Biochemist: The target is a putative sterol carrier protein from Yoonia, with this sequence: MVDLLQRGVDHAPLAGSLKFDSGDDGVIILEDQTVSTVDRDTDCTIKITAPNMAKLIKGKLNPMTGVMTGKLKVSGDARIALKLGELLKS

The starting nanobody, numbered sequentially along its chain, is: QVQLVESGGGLVQAGGSLTLSCVASGRTSSIQGMGWFRQAPGKEREFVAAIFLVDGTTNYADSVKGRFTISRDDAKNTVYLQMNSLKPEETAVYYCAAQKELTPPGDPGNYDYWGQGTQVTVSS

Computed backbone of the complex, before any changes:
């Protein structure tokens, strides 16, 4: 999971900071070209279970379908989440 | 803190049209989505329509699809509900609501801010 995200941001840095928050399973934070598992405040938060995050990153879960079905929730600057969705499609 | 103020309600004949407006003020940059709910006397508050502000994605209750349209004017922090071909059973108080997270739009529990409502009465 971290390796896939790291390869993504190496090619196209994310503007701003984004947290995937999986609750007890921990967090993954993206900022610029870095990937971290140490929790902190970020510009955007996606609340998602680890299995659904794997599907999202592998392109097996459509981001807006995920919101509509409650598989993920977005808070903060949602434009960052949309930009990540664009990067993961390519 | 966000305040929501609805307007445009009133009395209309069956088959008629109304446009509702909802103006948001306060910390509006925290709002991810806005929607409309309605509540008839003795009934639960029910979902009507919603729009996600980040990309304009819309969602409608099945009962209003094709007759109601939700839209927005970001410059005015305003969301509109165009209601066409109104039916007497659509008589209700219509509430504007806003959510701080992008979450399923049909559940009133997913909304953090609510207006005081505007009455719509559809006469037969």
């Amino acid at each position: 999971m971290v390796d896939l995200l790291q390869r993504g941001v190496d090619h196209a840095p994310l503007a701003g900071s984004l947290k995937f928050d999986s609750g007890d399973d921990g967090v993954i934070i993206l900022e610029d070209q870095t990937v971290s598992t140490v929790d902190r405040d970020t510009d955007c938060t996606i609340k998602i279970t680890a299995p659904n995050m794997a599907k999202l990153i592998k392109g097996k879960l459509n981001p807006m379908t995920g919101v509509m079905t409650g598989k993920l929730k977005v808070s903060g600057d949602a434009r960052i989440a949309l930009k990540l969705g664009e990067l993961l499609k390519s | 803190q966000v305040q929501l103020v609805e307007s445009g309600g009133g009395l209309v004949q069956a088959g008629g049209s109304l446009t509702l407006s909802c103006v948001a003020s306060g910390r509006t940059s925290s709002i991810q989505g806005m929607g409309w709910f309605r509540q008839a006397p003795g009934k639960e508050r029910e979902f009507v329509a919603a729009i996600f502000l980040v990309d304009g994605t819309t969602n409608y209750a099945d009962s209003v699809k094709g007759r109601f349209t939700i839209s927005r004017d970001d410059a005015k922090n305003t969301v509109y509900l165009q209601m066409n071909s109104l039916k007497p059973e659509e008589t209700a108080v219509y509430y504007c609501a806003a959510q701080k997270e992008l979450t399923p739009p049909g559940d009133p529990g997913n909304y953090d801010y609510w207006g005081q409502g505007t009455q719509v009465t559809v006469s037969s």

Structural biologist: Every structure and outcome here is a computed prediction, with no experimental confirmation.

Biochemist: What does the nanobody mutation V to I at position 54 do?

Structural biologist: Predicted affinity decreases, so the starting design remains our reference. In CDR2, V54 rests against the target's helical residues A78, R79 and L82. Isoleucine keeps those partners, which suggests that its extra carbon fits less comfortably.

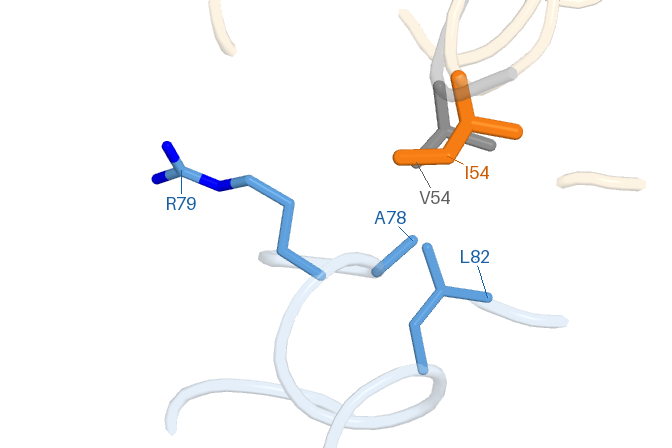
V to I at position 54, with the old side chain gray, the new one orange, and target residues A78, R79 and L82 blue. Each close-up shows one of several predicted models, with close polar atoms joined by dashes; the text follows the consensus of the predictions, so the two can differ.

Biochemist: And V to T at position 54?

Structural biologist: Computed binding goes down sharply. The candidate cannot be placed reliably on the target, so its contacts are unknown. Threonine resembles valine in shape but replaces a methyl with a hydroxyl, probably a poor match for the target's nonpolar A78 and L82.

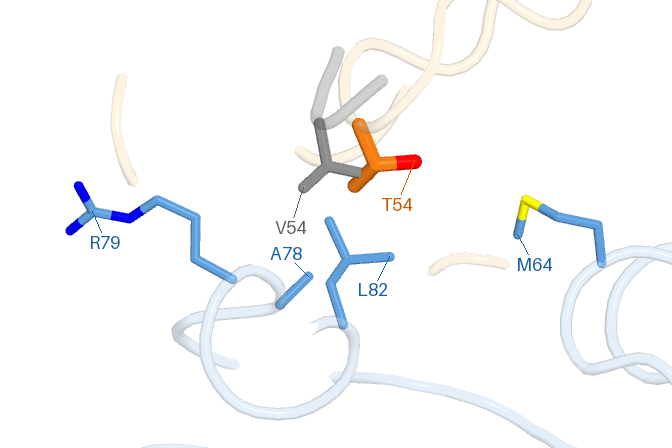
V to T at position 54, with target residues M64, A78, R79 and L82.

Biochemist: In CDR3, what about K to R at position 100?

Structural biologist: Predicted affinity is essentially unchanged, and the reference keeps lysine. Both side chains are long and positive, and both only graze the target's V74 and S75.

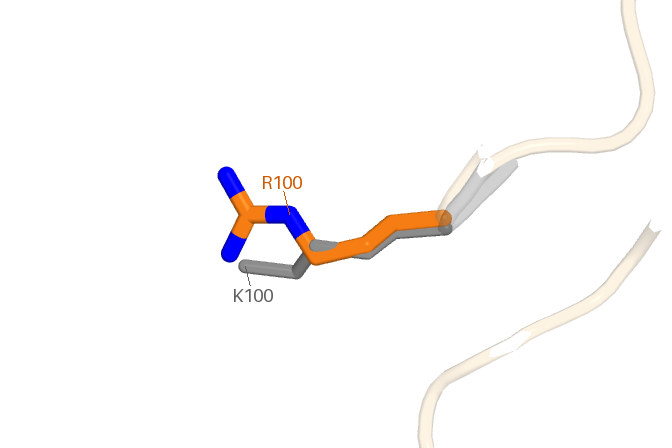
K to R at position 100, with no target residue near enough to draw.

Biochemist: How does Q to F at position 32 fare?

Structural biologist: It underperforms badly in silico. Q32, in CDR1, hydrogen-bonds to the backbone of G76 in a target loop. A phenylalanine side chain cannot make that bond, which may be why no dependable arrangement of the complex emerges.

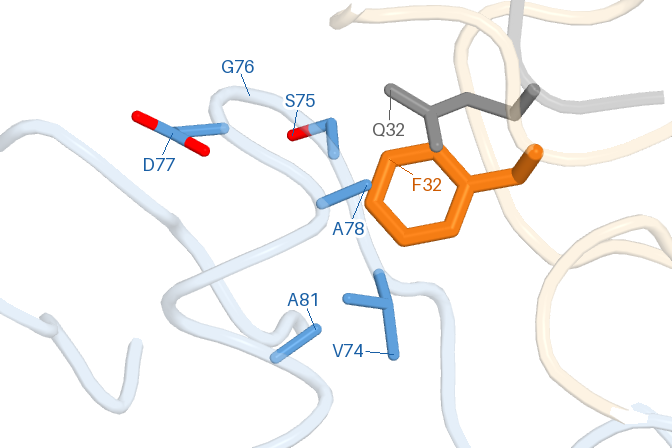
Q to F at position 32, with target residues including S75, G76 and D77.

Biochemist: What happens with L to V at position 102?

Structural biologist: Predicted affinity decreases steeply. L102 in CDR3 nestles against the target's V67 and V74, and forms a backbone-to-backbone hydrogen bond with V74. With valine, the nanobody's placement is uncertain. The shorter side chain may be unable to reach that hydrophobic patch while the backbones stay paired.

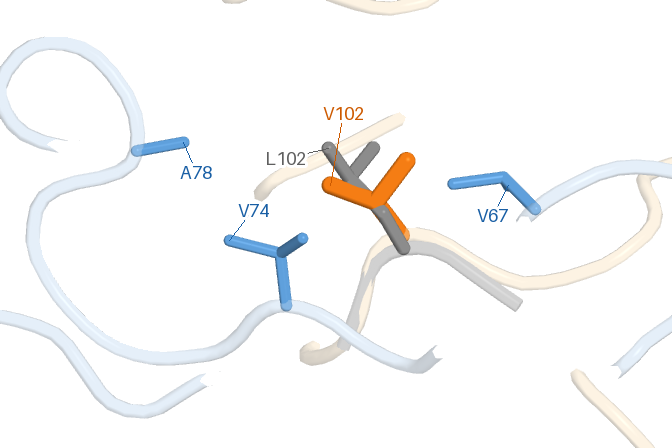
L to V at position 102, with target residues V67, V74 and A78.

Biochemist: Back in CDR2, what about D to Y at position 55?

Structural biologist: Computed binding goes down. The aspartate only brushes the target's M64 and L82, whereas tyrosine lies against both. However, the nanobody's V54 loses its contact with L82, so the ring may gain its place at its neighbour's expense.

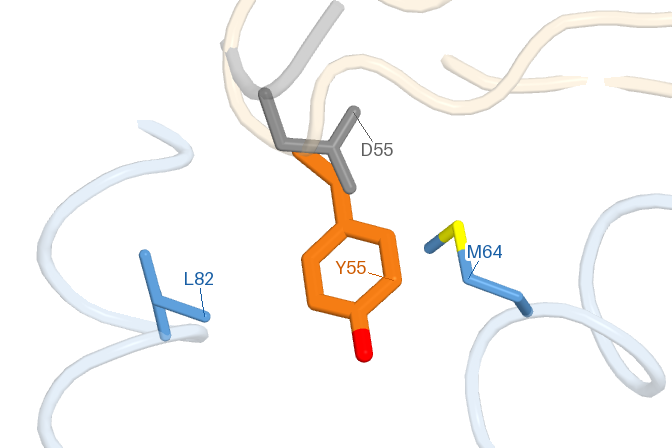
D to Y at position 55, with target residues M64 and L82.

Biochemist: And T to A at position 57?

Structural biologist: This candidate outperforms the reference in silico and takes its place. Neither residue at this CDR2 position holds a consistent contact with the target, so the contacts do not explain the gain. A smaller side chain might help the loop settle, but that is a guess.

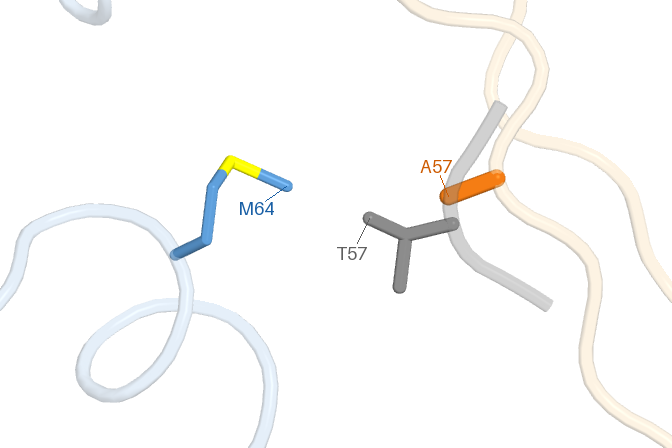
T to A at position 57, with target residue M64.

Biochemist: With A57 carried forward, what does V to M at position 54 do?

Structural biologist: There is a large decrease in predicted affinity. Valine's fit against the target's A78, R79 and L82 gives way to an uncertain complex. Methionine is hydrophobic too, but longer and more flexible, so compact shape seems to matter as well.

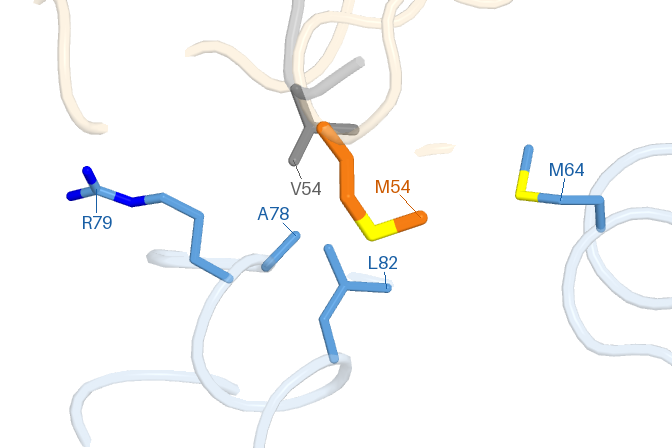
V to M at position 54, with target residues M64, A78, R79 and L82.

Biochemist: What about E to N at position 101?

Structural biologist: Computed binding goes down a long way. In the reference, E101 of CDR3 lies against the target's strand residues K47 and K73, forming a salt bridge with K47. Asparagine is shorter and neutral, and the candidate has no reliable placement. Losing the charge pairing is a likely cause, though lost reach could contribute.

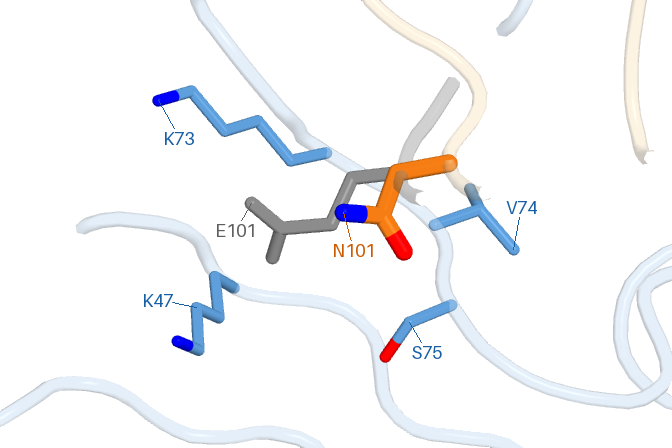
E to N at position 101, with target residues K47, K73, V74 and S75.

Biochemist: How does L to V at position 102 behave now that A57 is present?

Structural biologist: It again underperforms heavily in silico. Leucine still meets the target's V67 and V74 in the reference, while valine leaves the binding geometry unresolved. The CDR2 mutation apparently does not compensate.

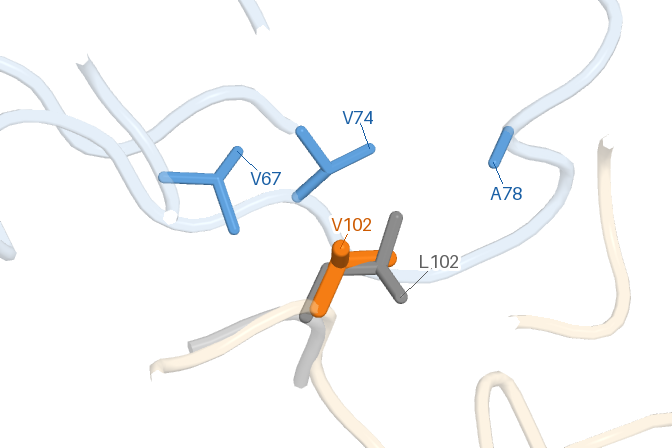
L to V at position 102, beside the target's V67, V74 and A78.

Biochemist: And P to R at position 105?

Structural biologist: Predicted affinity decreases greatly. P105 in CDR3 sits against M68 on a target helix, and the arginine candidate yields no trustworthy contacts. Proline offers a small nonpolar surface and restrains the backbone, and a long, charged replacement probably sacrifices both.

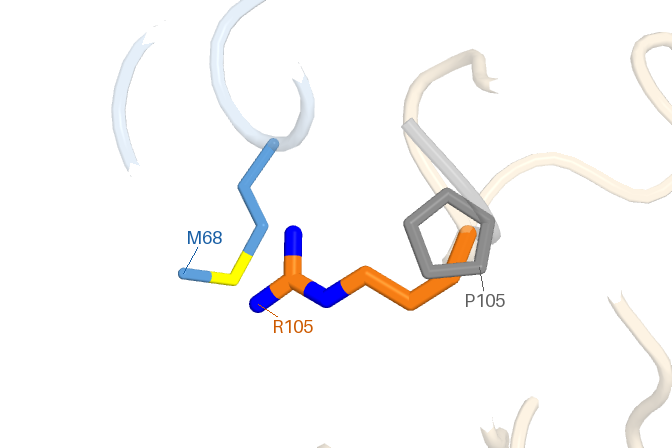
P to R at position 105, with target residue M68.

Biochemist: What does L to Y at position 102 give?

Structural biologist: Computed binding goes down drastically. No clear arrangement replaces leucine's contacts with the target's V67 and V74. Tyrosine is bulkier and has a polar tip. Since the smaller valine also fares poorly, the site appears to favor leucine's particular size and shape.

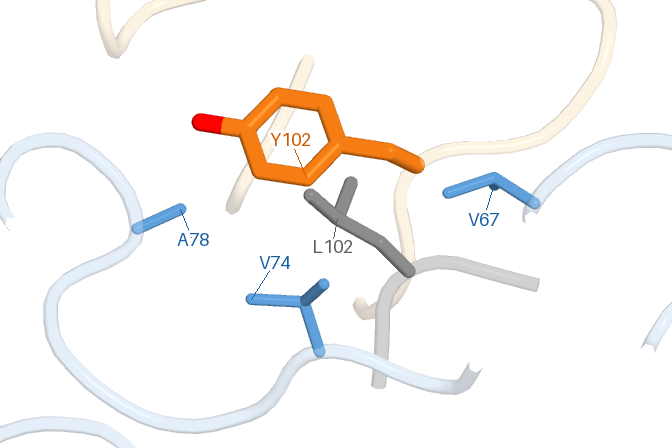
L to Y at position 102, with target residues V67, V74 and A78.

Biochemist: How about F to Y at position 52?

Structural biologist: That candidate underperforms in silico. F52, in CDR2, lies on a helical patch formed by the target's M64, V67 and M68. Tyrosine touches the same residues, but its hydroxyl adds bulk and polarity that this greasy surface may not accommodate well.

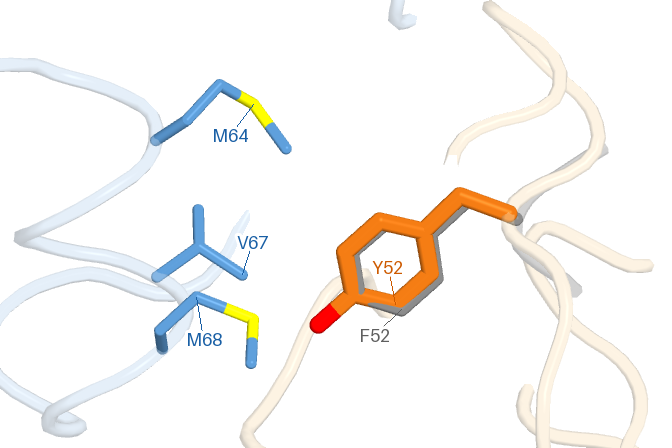
F to Y at position 52, with target residues M64, V67 and M68.

Biochemist: And D to N at position 55?

Structural biologist: Predicted affinity increases, making this the new reference. Like aspartate, asparagine only skims the target's M64 and L82, so no new contact accounts for it. Removing a charge near nonpolar residues may help, provided the replacement stays small, which tyrosine does not.

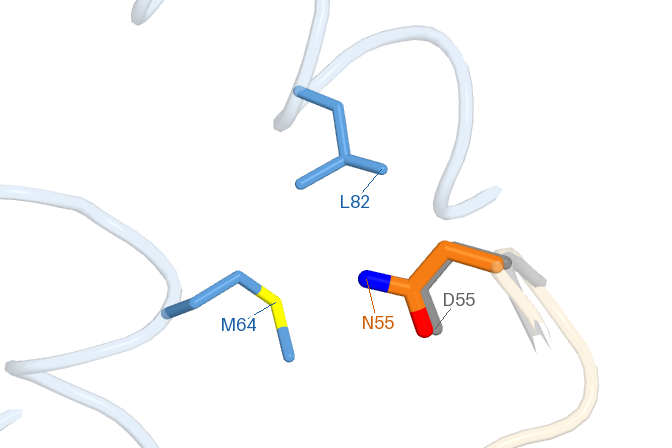
D to N at position 55, with target residues M64 and L82.

Biochemist: On top of A57 and N55, what does K to L at position 100 do?

Structural biologist: Computed binding goes up, and L100 joins the reference. Contact with the target's V74 and S75 is marginal before and after, leaving the cause unclear. Since arginine makes little difference, the benefit might come from shedding positive charge next to the nanobody's E101, which faces target lysines.

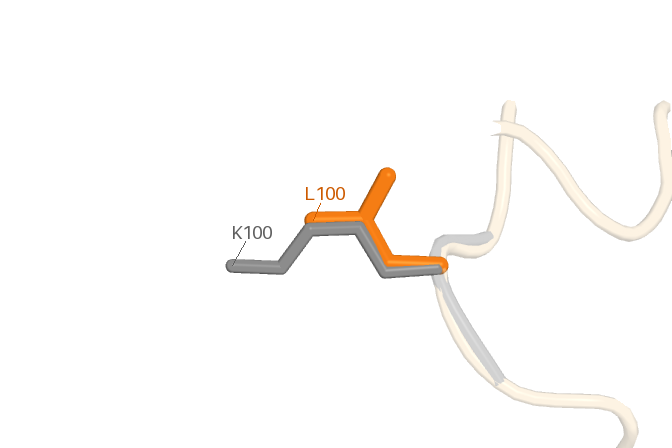
K to L at position 100, with no target residue near enough to draw.

Biochemist: Against that reference, how does V to M at position 54 compare?

Structural biologist: It underperforms by a wide margin in silico, as before. Valine retains the target's A78, R79 and L82 as partners, while methionine leaves the placement in doubt. Even beside the nanobody's new N55, a long side chain seems unsuitable.

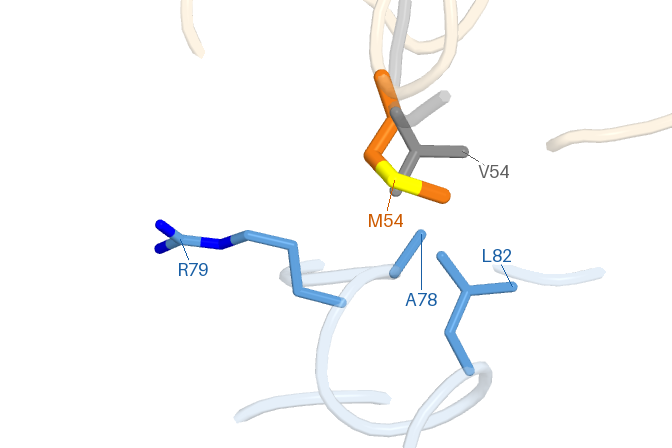
V to M at position 54, with target residues A78, R79 and L82.

Biochemist: What about F to W at position 52?

Structural biologist: Predicted affinity decreases sharply. Tryptophan meets the target's M64, V67 and M68, just as phenylalanine does, so the partners alone do not explain it. Together with tyrosine, it suggests that the fit worsens as the aromatic side chain grows.

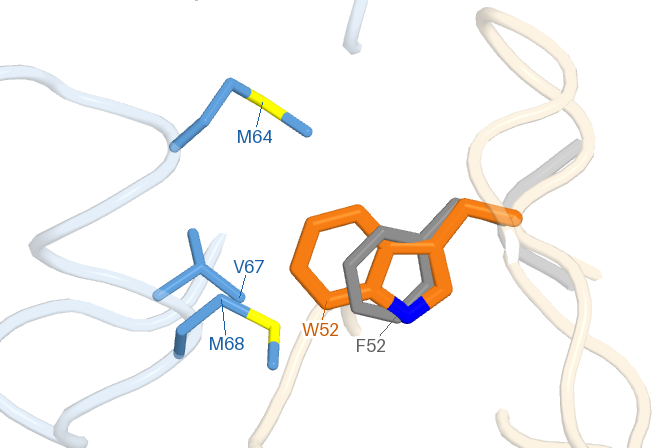
F to W at position 52, with target residues M64, V67 and M68.

Biochemist: And T to E at position 103?

Structural biologist: Computed binding goes down steeply. T103 in CDR3 leans on the target's K73, and glutamate keeps that contact while adding a salt bridge to it. The contacts therefore do not account for the loss. Perhaps another negative charge near the nanobody's E101, or the loss of threonine's branching, unsettles the loop.

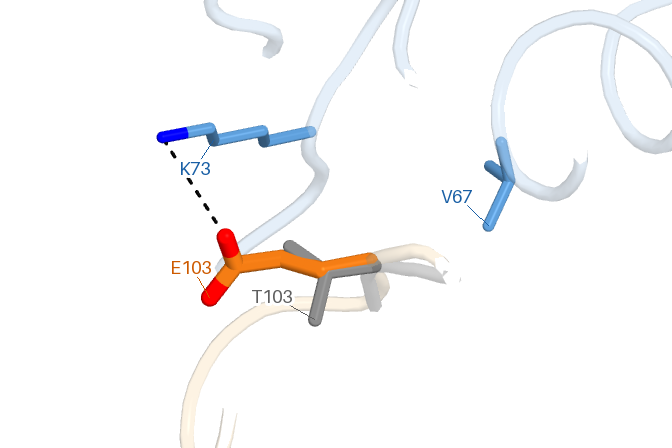
T to E at position 103, with target residues V67 and K73.

Biochemist: With A57, N55 and L100 in place, what does L to V at position 102 do?

Structural biologist: Once more, predicted affinity decreases greatly. Leucine keeps its fit against the target's V67 and V74 and its backbone bond to V74, whereas valine gives no convincing complex. The preference for leucine holds in each background examined.

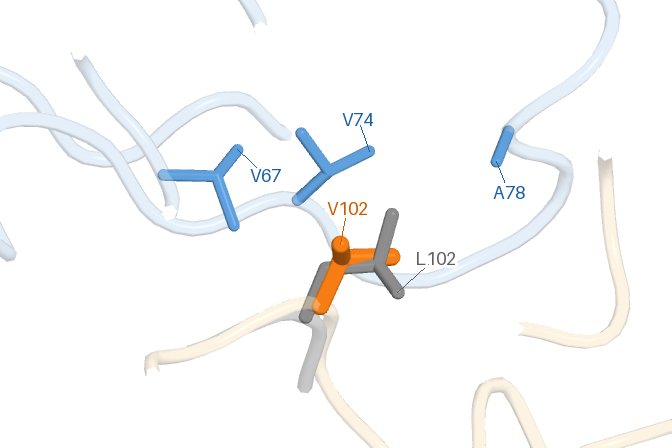
L to V at position 102, alongside target residues V67, V74 and A78.

Biochemist: Which design is best overall?

Structural biologist: The one combining D to N at position 55, T to A at position 57 and K to L at position 100. It far outperforms the starting nanobody in silico, and its interface is predicted with moderate confidence. Its sequence is: QVQLVESGGGLVQAGGSLTLSCVASGRTSSIQGMGWFRQAPGKEREFVAAIFLVNGATNYADSVKGRFTISRDDAKNTVYLQMNSLKPEETAVYYCAAQLELTPPGDPGNYDYWGQGTQVTVSS

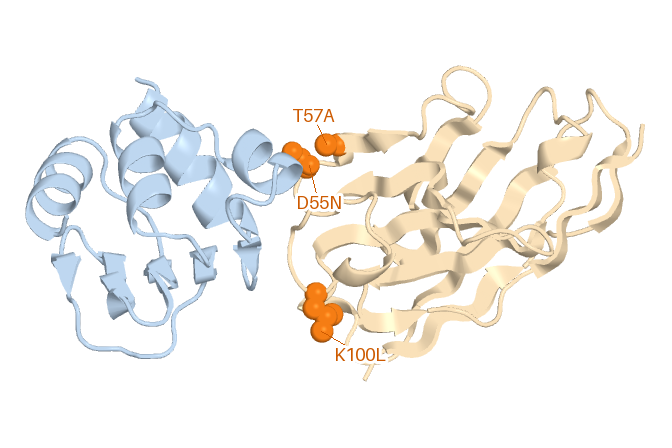
The whole final complex, with the target pale blue, the nanobody pale orange, and the side chains that differ from the start as orange spheres.

Biochemist: So what does this target want from a binder?

Structural biologist: The predictions favor closely sized hydrophobic side chains on the nanobody: phenylalanine at 52 for the target's M64, V67 and M68, valine at 54 for its A78, R79 and L82, and leucine at 102 for its V67 and V74. Proline is favored at 105, against the target's M68.

Around these, they favor keeping the nanobody's polar links: Q32 to the target's G76 backbone, a negative E101 to its K47, and the L102 backbone to its V74. Threonine is preferred over glutamate at 103, beside the target's K73. The nanobody's N59 and P104 also touch the target, at M68 and G70 respectively, but no candidate varies them.

The computed gains come from the margins, with a small neutral residue at 55, alanine at 57 and an uncharged leucine at 100. The predictions argue against extra bulk or polarity at 52 and 54, resizing 102, and aromatic rings at 32 or 55. They also caution against trusting an added contact on its own, since both Y55 and E103 gain an interaction while predicted affinity decreases.